# A nanobody against the helix and strand surface of a DUF503 protein

The nanobody covered a patch of a DUF503 domain-containing protein where a helical face lay beside a β-strand. The helix presented a mixture of acidic, polar and greasy side chains, while the strand offered exposed backbone flanked by hydrophobic and basic residues.

Target: MRMWRSYESPVFGILMLEIKVQGAKSLKDRRQVFRSLQTLLRKRWNVSVTDLGPSGSWSDLAMAVGIVGSSFDSVEDTLSDVMRFLNMKEELSEFSIVRMKREVEKYDVF

Starting nanobody: DVQLQASGGGSVQAGGSLRLSCVASQNIFKDYDVGWYRQVPGSQRERVALIGRRYTLYAGSVEGRFTISRDNAKNSIYLQMNNLKPEDSAVYYCRALSWEDYWGQGTQVTVSS

Structure prediction before any mutation:
């Protein structure tokens, strides 16, 4: 059945990141880098930020940043701004961004 | 699989210019953070320039002298290097920051005083 209502379809965006924490000497050091990034990102953008492990590593941090919006362009622009911010923070030498995957999907659930 | 081919290196005198090119085998430069890195023997690779969807970033040592650009129709990125200095001598690599972490083969830049 074709939707004829004026609803916008939601757009989901995600960044998946692998980060190497520099100079880590404990799990506490890794956790502090994650918490700092989470706090800074959520203050600047309406995003969800989660730690994906791996558990037990001092230096390896997989994390995700998620956003929902109503257009591809706004979600893509926000994720790009997040990446700019993370690349700028990387220059302060507390961590390195090793890998990144970005996906933006329109979900036609109606 | 994606392959990156970097070219355009060479030898120039200080104050000269070079333009590096990197061609991807697939359309990966459109929306990803891609850029140029350089390495001097015995050192780690350092980021020189990065181009994302709506921004560029430069290392402080090259800002104002180097310009990164992207031509999505040709699956290519470029680095225009002006006013070259001996400390710019290095092997230059292109990279697409993705989950597979694609790197090109390096191209040598040598700047003589």
């Amino acid at each position: 059945m074709r939707m004829w209502r004026s609803y916008e379809s939601p757009v989901f965006g995600i960044l998946m990141l692998e980060i190497k924490v520099q100079g880590a000497k404990s799990l506490k050091d890794r956790r502090q880098v994650f918490r700092s990034l989470q706090t800074l990102l959520r203050k600047r953008w309406n995003v969800s930020v989660t730690d994906l492990g791996p558990s037990g590593s001092w230096s390896d941090l997989a994390m995700a940043v998620g956003i929902v919006g109503s257009s591809f362009d706004s979600v893509e622009d926000t994720l790009s701004d997040v990446m700019r911010f993370l690349n700028m923070k990387e220059e302060l030498s507390e961590f390195s961004i090793v890998r990144m995957k970005r996906e933006v999907e329109k979900y036609d659930v109606f | 699989d994606v392959q990156l081919q970097a070219s355009g290196g060479g030898s120039v005198q200080a104050g000269g210019s070079l333009r590096l090119s990197c061609v991807a085998s697939q359309n990966i430069f459109k929306d990803y953070d891609v850029g140029w890195y350089r390495q001097v023997p015995g050192s780690q690779r350092e980021r020189v320039a990065l181009i994302g969807r709506r921004y560029t970033l430069y290392a402080g040592s090259v800002e104002g002298r180097f310009t990164i650009s992207r031509d999505n129709a040709k699956n290519s990125i470029y680095l225009q290097m002006n006013n070259l200095k001996p400390e710019d001598s290095a092997v230059y690599y292109c990279r697409a920051l993705s989950w597979e972490d694609y790197w090109g083969q390096g191209t040598q830049v040598t700047v003589s005083s």

Numbering runs sequentially along each chain, without an antibody scheme. The structures and all effects on binding were computed by modelling the interface, and none was measured.

At the start, the binder's CDR2 and framework R47 lay along the target helix, around S80, R84 and N87. CDR3 ran beside the target strand from I97 to K101. Every substitution below was in the binder.

## Y55M and L57V

The Y55M/L57V variant was predicted to be a far weaker binder than the starting design. Y55 had rested against target R84 and hydrogen-bonded to N87, while L57 covered target N87 and M88. Methionine lacks the hydroxyl and valine has less reach, so either could have loosened the hold on the helix. The variant could not be placed reliably.

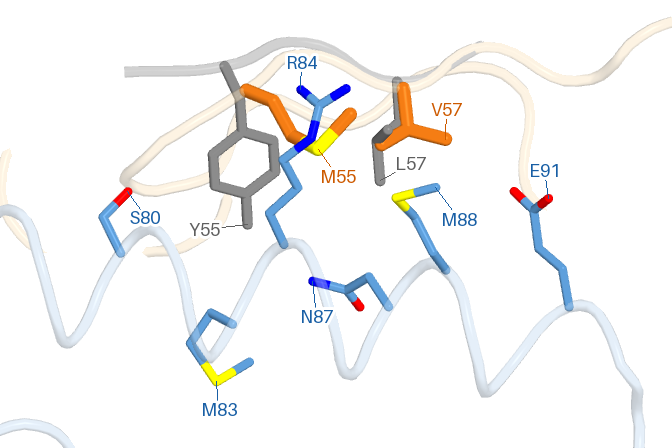
Y55M and L57V laid onto the earlier pose near target R84, N87 and M88, with old side chains gray, new ones orange and target residues blue. Only one of the repeated predictions is pictured each time, with dashes for its possible hydrogen bonds; a bond that most other predictions lack is treated as absent in the text.

## L57M and S98K

With L57M and S98K, affinity was expected to fall steeply, and no convincing complex emerged. Methionine kept position 57 greasy but made it more flexible. S98 had paired its backbone with target M100, and a lysine there would have brought bulk and positive charge toward an already basic strand. The two effects could not be separated.

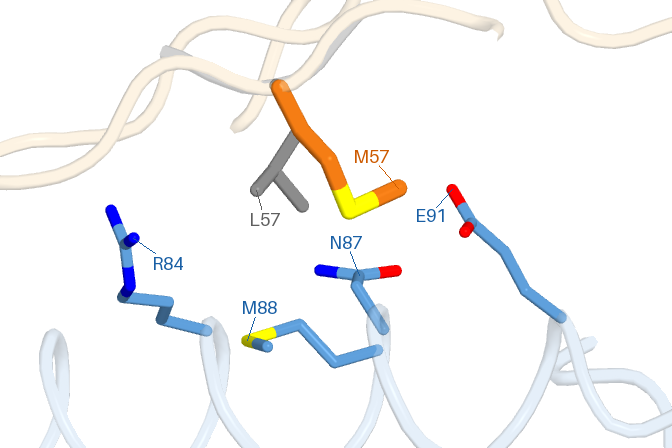
L57M laid onto the earlier pose, with target R84, N87, M88 and E91.

## R53F and S98D

Once R53F and S98D were made, predicted recognition deteriorated sharply. R53 had formed salt bridges with target D73 and D77, which phenylalanine could not replace. Aspartate at 98 might have seemed suited to the basic strand, but the pair left the binding mode unresolved, so its own contribution was unknown.

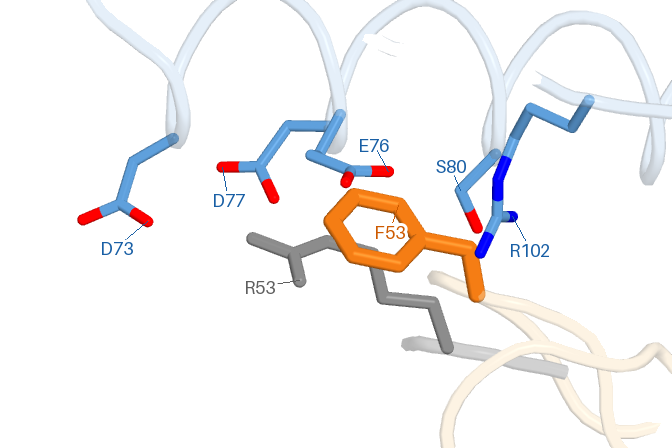
R53F laid onto the earlier pose, with target D73, E76, D77, S80 and R102.

## R95F and S98Q

The R95F/S98Q variant was modelled as a much weaker binder than the running best, still the starting design. R95 had hydrogen-bonded to the backbone of target V98, something a phenyl ring cannot do. Glutamine also lengthened the side chain where the two backbones met. Either may explain why no dependable arrangement was found.

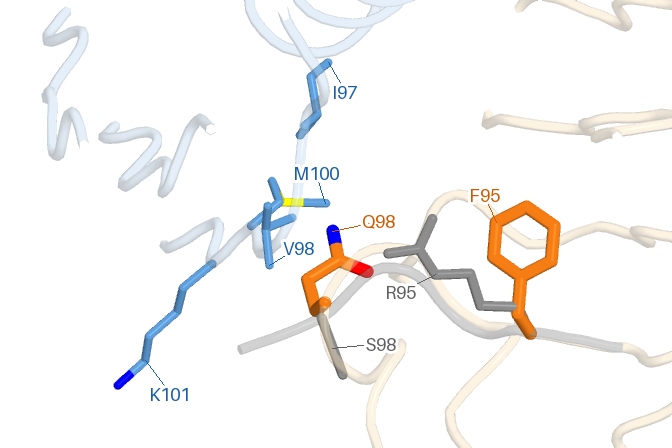
R95F and S98Q laid onto the earlier pose, with target I97, V98, M100 and K101.

## Y32Q and L50M

With Y32Q and L50M, affinity was predicted to stay about the same. Y32 had only grazed target M100 and R102, and glutamine still brushed M100. Methionine lay against target N87 as leucine had, suggesting some tolerance for a similarly sized greasy residue. Elsewhere, binder D33 lost its hydrogen bond to N87, and W99 its contact with target L17. Neither substitution was kept.

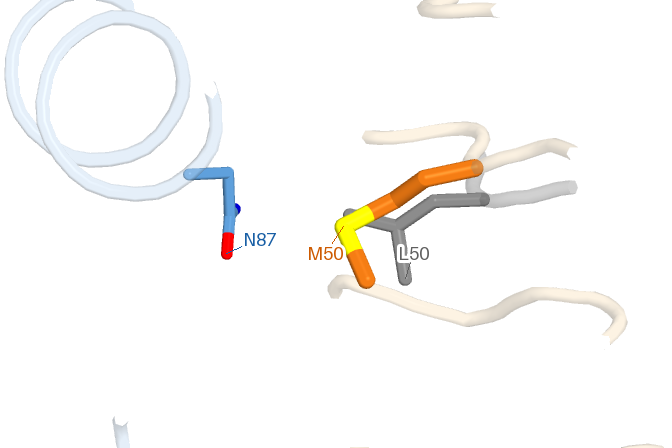
Close-up of L50M beside target N87.

## W99E and D101E

When W99E and D101E were made, modelled recognition improved, and this variant became the running best. The tryptophan had spread across target M16, L17, E18 and R99 to K101. Glutamate gave up most of that coverage, but kept the backbone hydrogen bonds to target R99 and M100 and added a salt bridge with K101. Binder residue 101 only skimmed target V98 before and after.

Charge complementarity at 99 was therefore the likelier explanation, though it was not isolated. Binder R53 also traded target D73 and D77 for E76, moving close to the like-charged R102, and binder D31 lost its backbone hydrogen bond to R102.

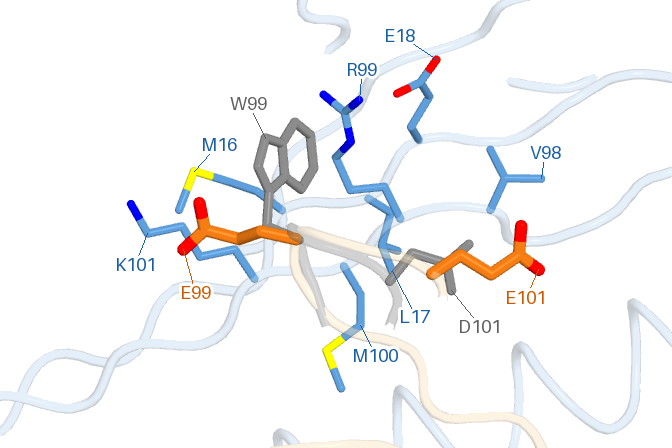
Close-up of W99E and D101E, with target M16 to E18 and V98 to K101.

## L97I

The L97I variant, set against the new running best, was predicted to bind far more weakly. Binder L97 had nestled against target I97 and V98. Isoleucine has the same size but branches next to the backbone, and that alone left the complex without a trustworthy placement. Shape, beyond simple hydrophobicity, seemed to matter here.

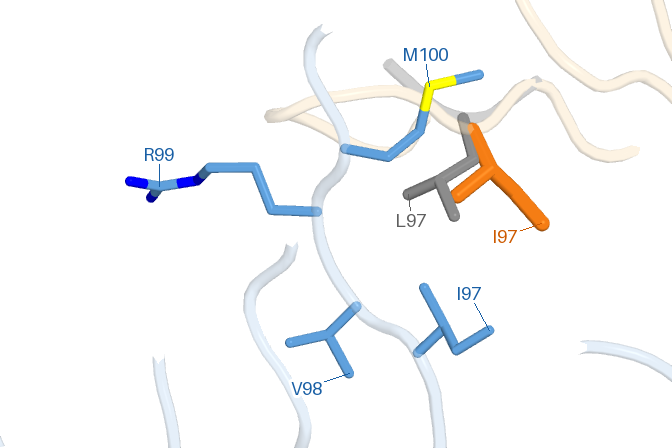
L97I laid onto the earlier pose, with target I97, V98, R99 and M100.

## D31K and E101S

With D31K and E101S, expected affinity dropped heavily and the docking became uncertain. D31 had made only glancing contact with target M100, as had E101 with V98, so direct contacts did not explain the loss. Both substitutions removed negative charge, which may have been unwelcome near the target's basic strand.

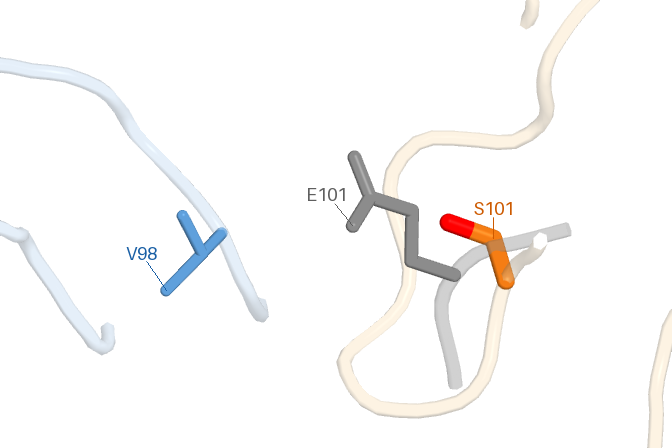
E101S laid onto the earlier pose beside target V98.

## L57E and S98N

After L57E and S98N, predicted recognition was much poorer, with no well-defined complex. L57 had lain across target R84, N87 and M88, and glutamate put a charge into that partly greasy contact. By now S98 had an additional hydrogen bond to the backbone of target M100, a close fit that the larger asparagine may have disturbed.

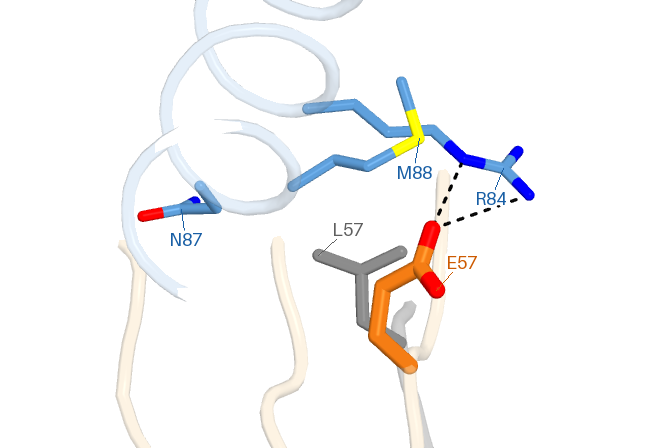
Close-up of L57E, with target R84, N87 and M88.

## L50F and S98N

The L50F/S98N variant was also computed to be a far weaker binder, and its position was unresolved. L50 had sat against target N87, where a rigid ring might have fitted less easily than leucine or methionine. Asparagine again stood at the backbone pairing with target M100. Its recurrence cast suspicion on it without clearing either accompanying substitution.

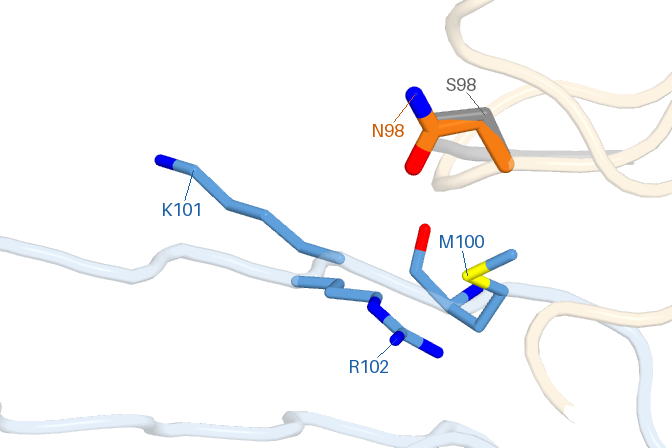
S98N laid onto the earlier pose, with target M100, K101 and R102.

## D33N and S98G

With D33N and S98G, affinity was predicted to increase, and both were carried into the running best. D33 had been leaning on target M100; asparagine kept that contact and restored a hydrogen bond to target N87, while binder R47 lost one of its own to N87. Glycine gave up serine's extra hydrogen bond but preserved the backbone pairing with M100. A neutral amide beside methionine, or less crowding against the strand, could each have helped.

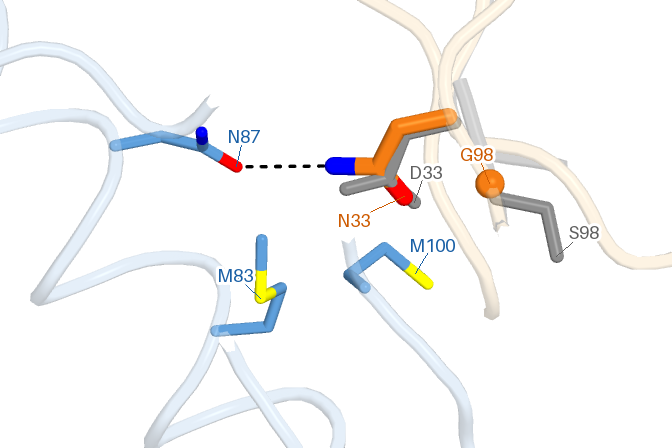
Close-up of D33N and S98G, with target M83, N87 and M100.

## L50E and R54T

When L50E and R54T were introduced, modelled recognition deteriorated severely, leaving no credible docking. R54 had formed salt bridges with target D73 and D77 and touched E76, and threonine could not make those ionic contacts. Glutamate at 50 meanwhile placed a charge against target N87, where only nonpolar residues had so far been tolerated. The pair did not reveal which mattered.

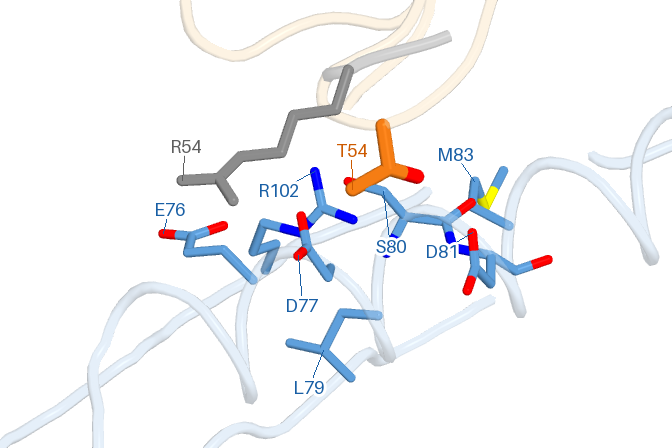
R54T laid onto the earlier pose, with target residues including E76, D77, S80 and D81.

## R53T and E101I

The R53T/E101I variant was predicted to be a weaker binder than the running best, and it docked differently. R53 had formed a salt bridge with target E76 and a backbone hydrogen bond to S80. Threonine instead hydrogen-bonded to target E91, far along the helix, while isoleucine at the formerly peripheral position 101 settled against target I97, V98 and M100. These new contacts apparently did not repay the loss of the original arrangement.

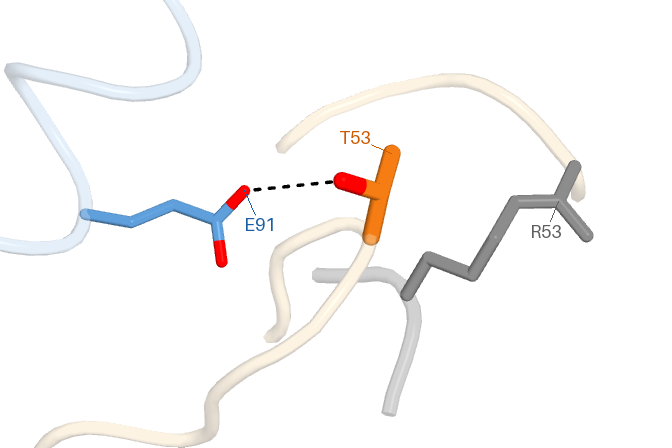
R53T beside target E91, with the old binder laid onto the new pose.

## R54G

With R54G alone, expected affinity rose, giving a new running best. The arginine's salt bridges to target D73 and D77 disappeared, as did its hydrogen bond to the D73 backbone, and glycine made no persistent contact. The contacts therefore did not explain the gain, though glycine may have eased the CDR2 turn. In hindsight, L50E or threonine's own shape was a likelier cause of the earlier L50E/R54T result than the missing arginine.

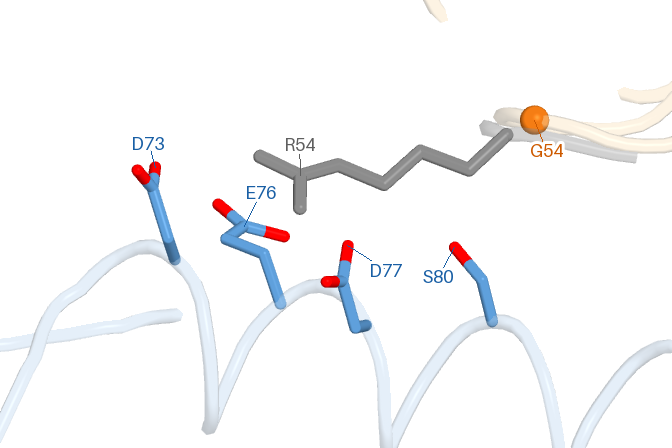
Close-up of R54G, with target D73, E76, D77 and S80.

## L57V and E101W

Once L57V and E101W were made, predicted recognition fell away sharply and the nanobody could not be positioned with confidence. Valine again shortened the side chain that had spanned target R84, N87 and M88. Tryptophan replaced an acid that had scarcely reached target V98, adding bulk and removing charge. Either change was a plausible cause.

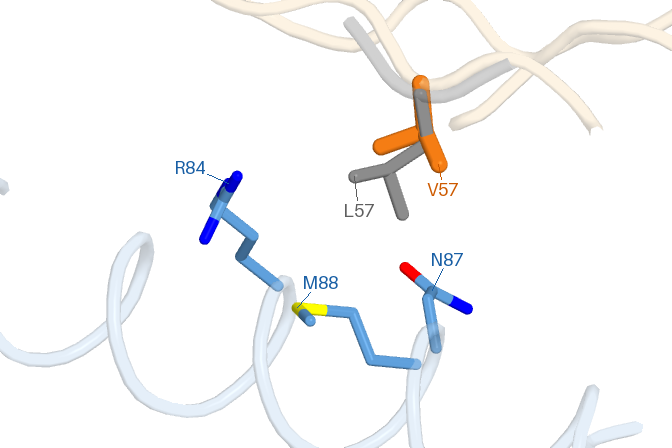
L57V laid onto the earlier pose, with target R84, N87 and M88.

## R53S and L97P

The R53S/L97P variant was modelled as a far weaker binder than the running best, and its pose shifted. Serine lost the salt bridge to target E76 and merely brushed M100. Proline kept leucine's contact with target V98 but not with I97. Binder N33 moved from target M100 to I97 and V98, and Y32 met V98, while Y55 and L57 released target R84 and M88, respectively. The grip on the helix seemed to have slipped, and the variant was not kept.

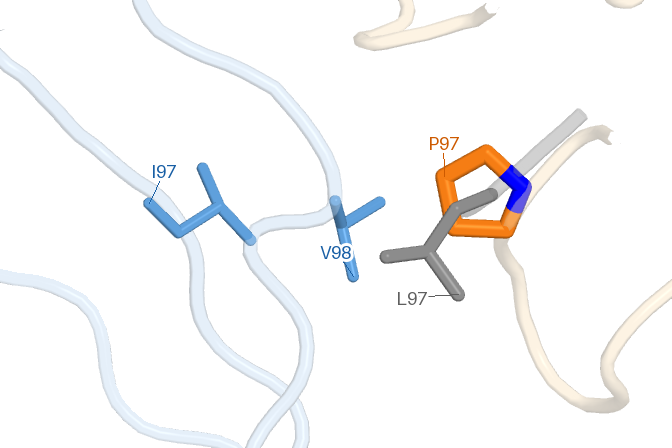
L97P beside target I97 and V98, with the old binder laid onto the new pose.

## The final design

The best design overall carried D33N, R54G, S98G, W99E and D101E. It was predicted to bind far better than the starting nanobody, with a confidently modelled interface.

Final nanobody: DVQLQASGGGSVQAGGSLRLSCVASQNIFKDYNVGWYRQVPGSQRERVALIGRGYTLYAGSVEGRFTISRDNAKNSIYLQMNNLKPEDSAVYYCRALGEEEYWGQGTQVTVSS

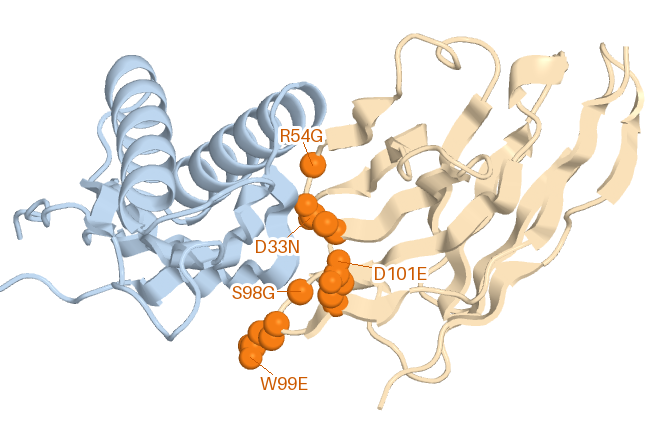
The whole final complex, with the target pale blue, the binder pale orange and side chains that differ from the start as orange spheres.

## What the target wanted

The predictions favored a binder that held helix and strand together. On the helix, target N87 was the hub, hydrogen-bonded by binder N33, R47 and Y55 and covered by L50 and L57. Arginines at binder 47 and 53 met target E90/E91 and E76, respectively, whereas position 54 did better as glycine than as arginine.

Along the strand, the predictions favored backbone pairing with target M100 through a glycine at binder 98 and a glutamate at 99, whose side chain reached target K101. Binder R95 supplied a hydrogen bond to the target backbone, and position 97 preferred leucine even over isoleucine.

The changes to avoid were side chains larger than serine at 98, replacement of R53, Y55, L57 or R95, a ring or charge at 50, and loss of the acid at 101. All of these were tried only in pairs, so they remained less certain than the single-substitution lessons at 54 and 97.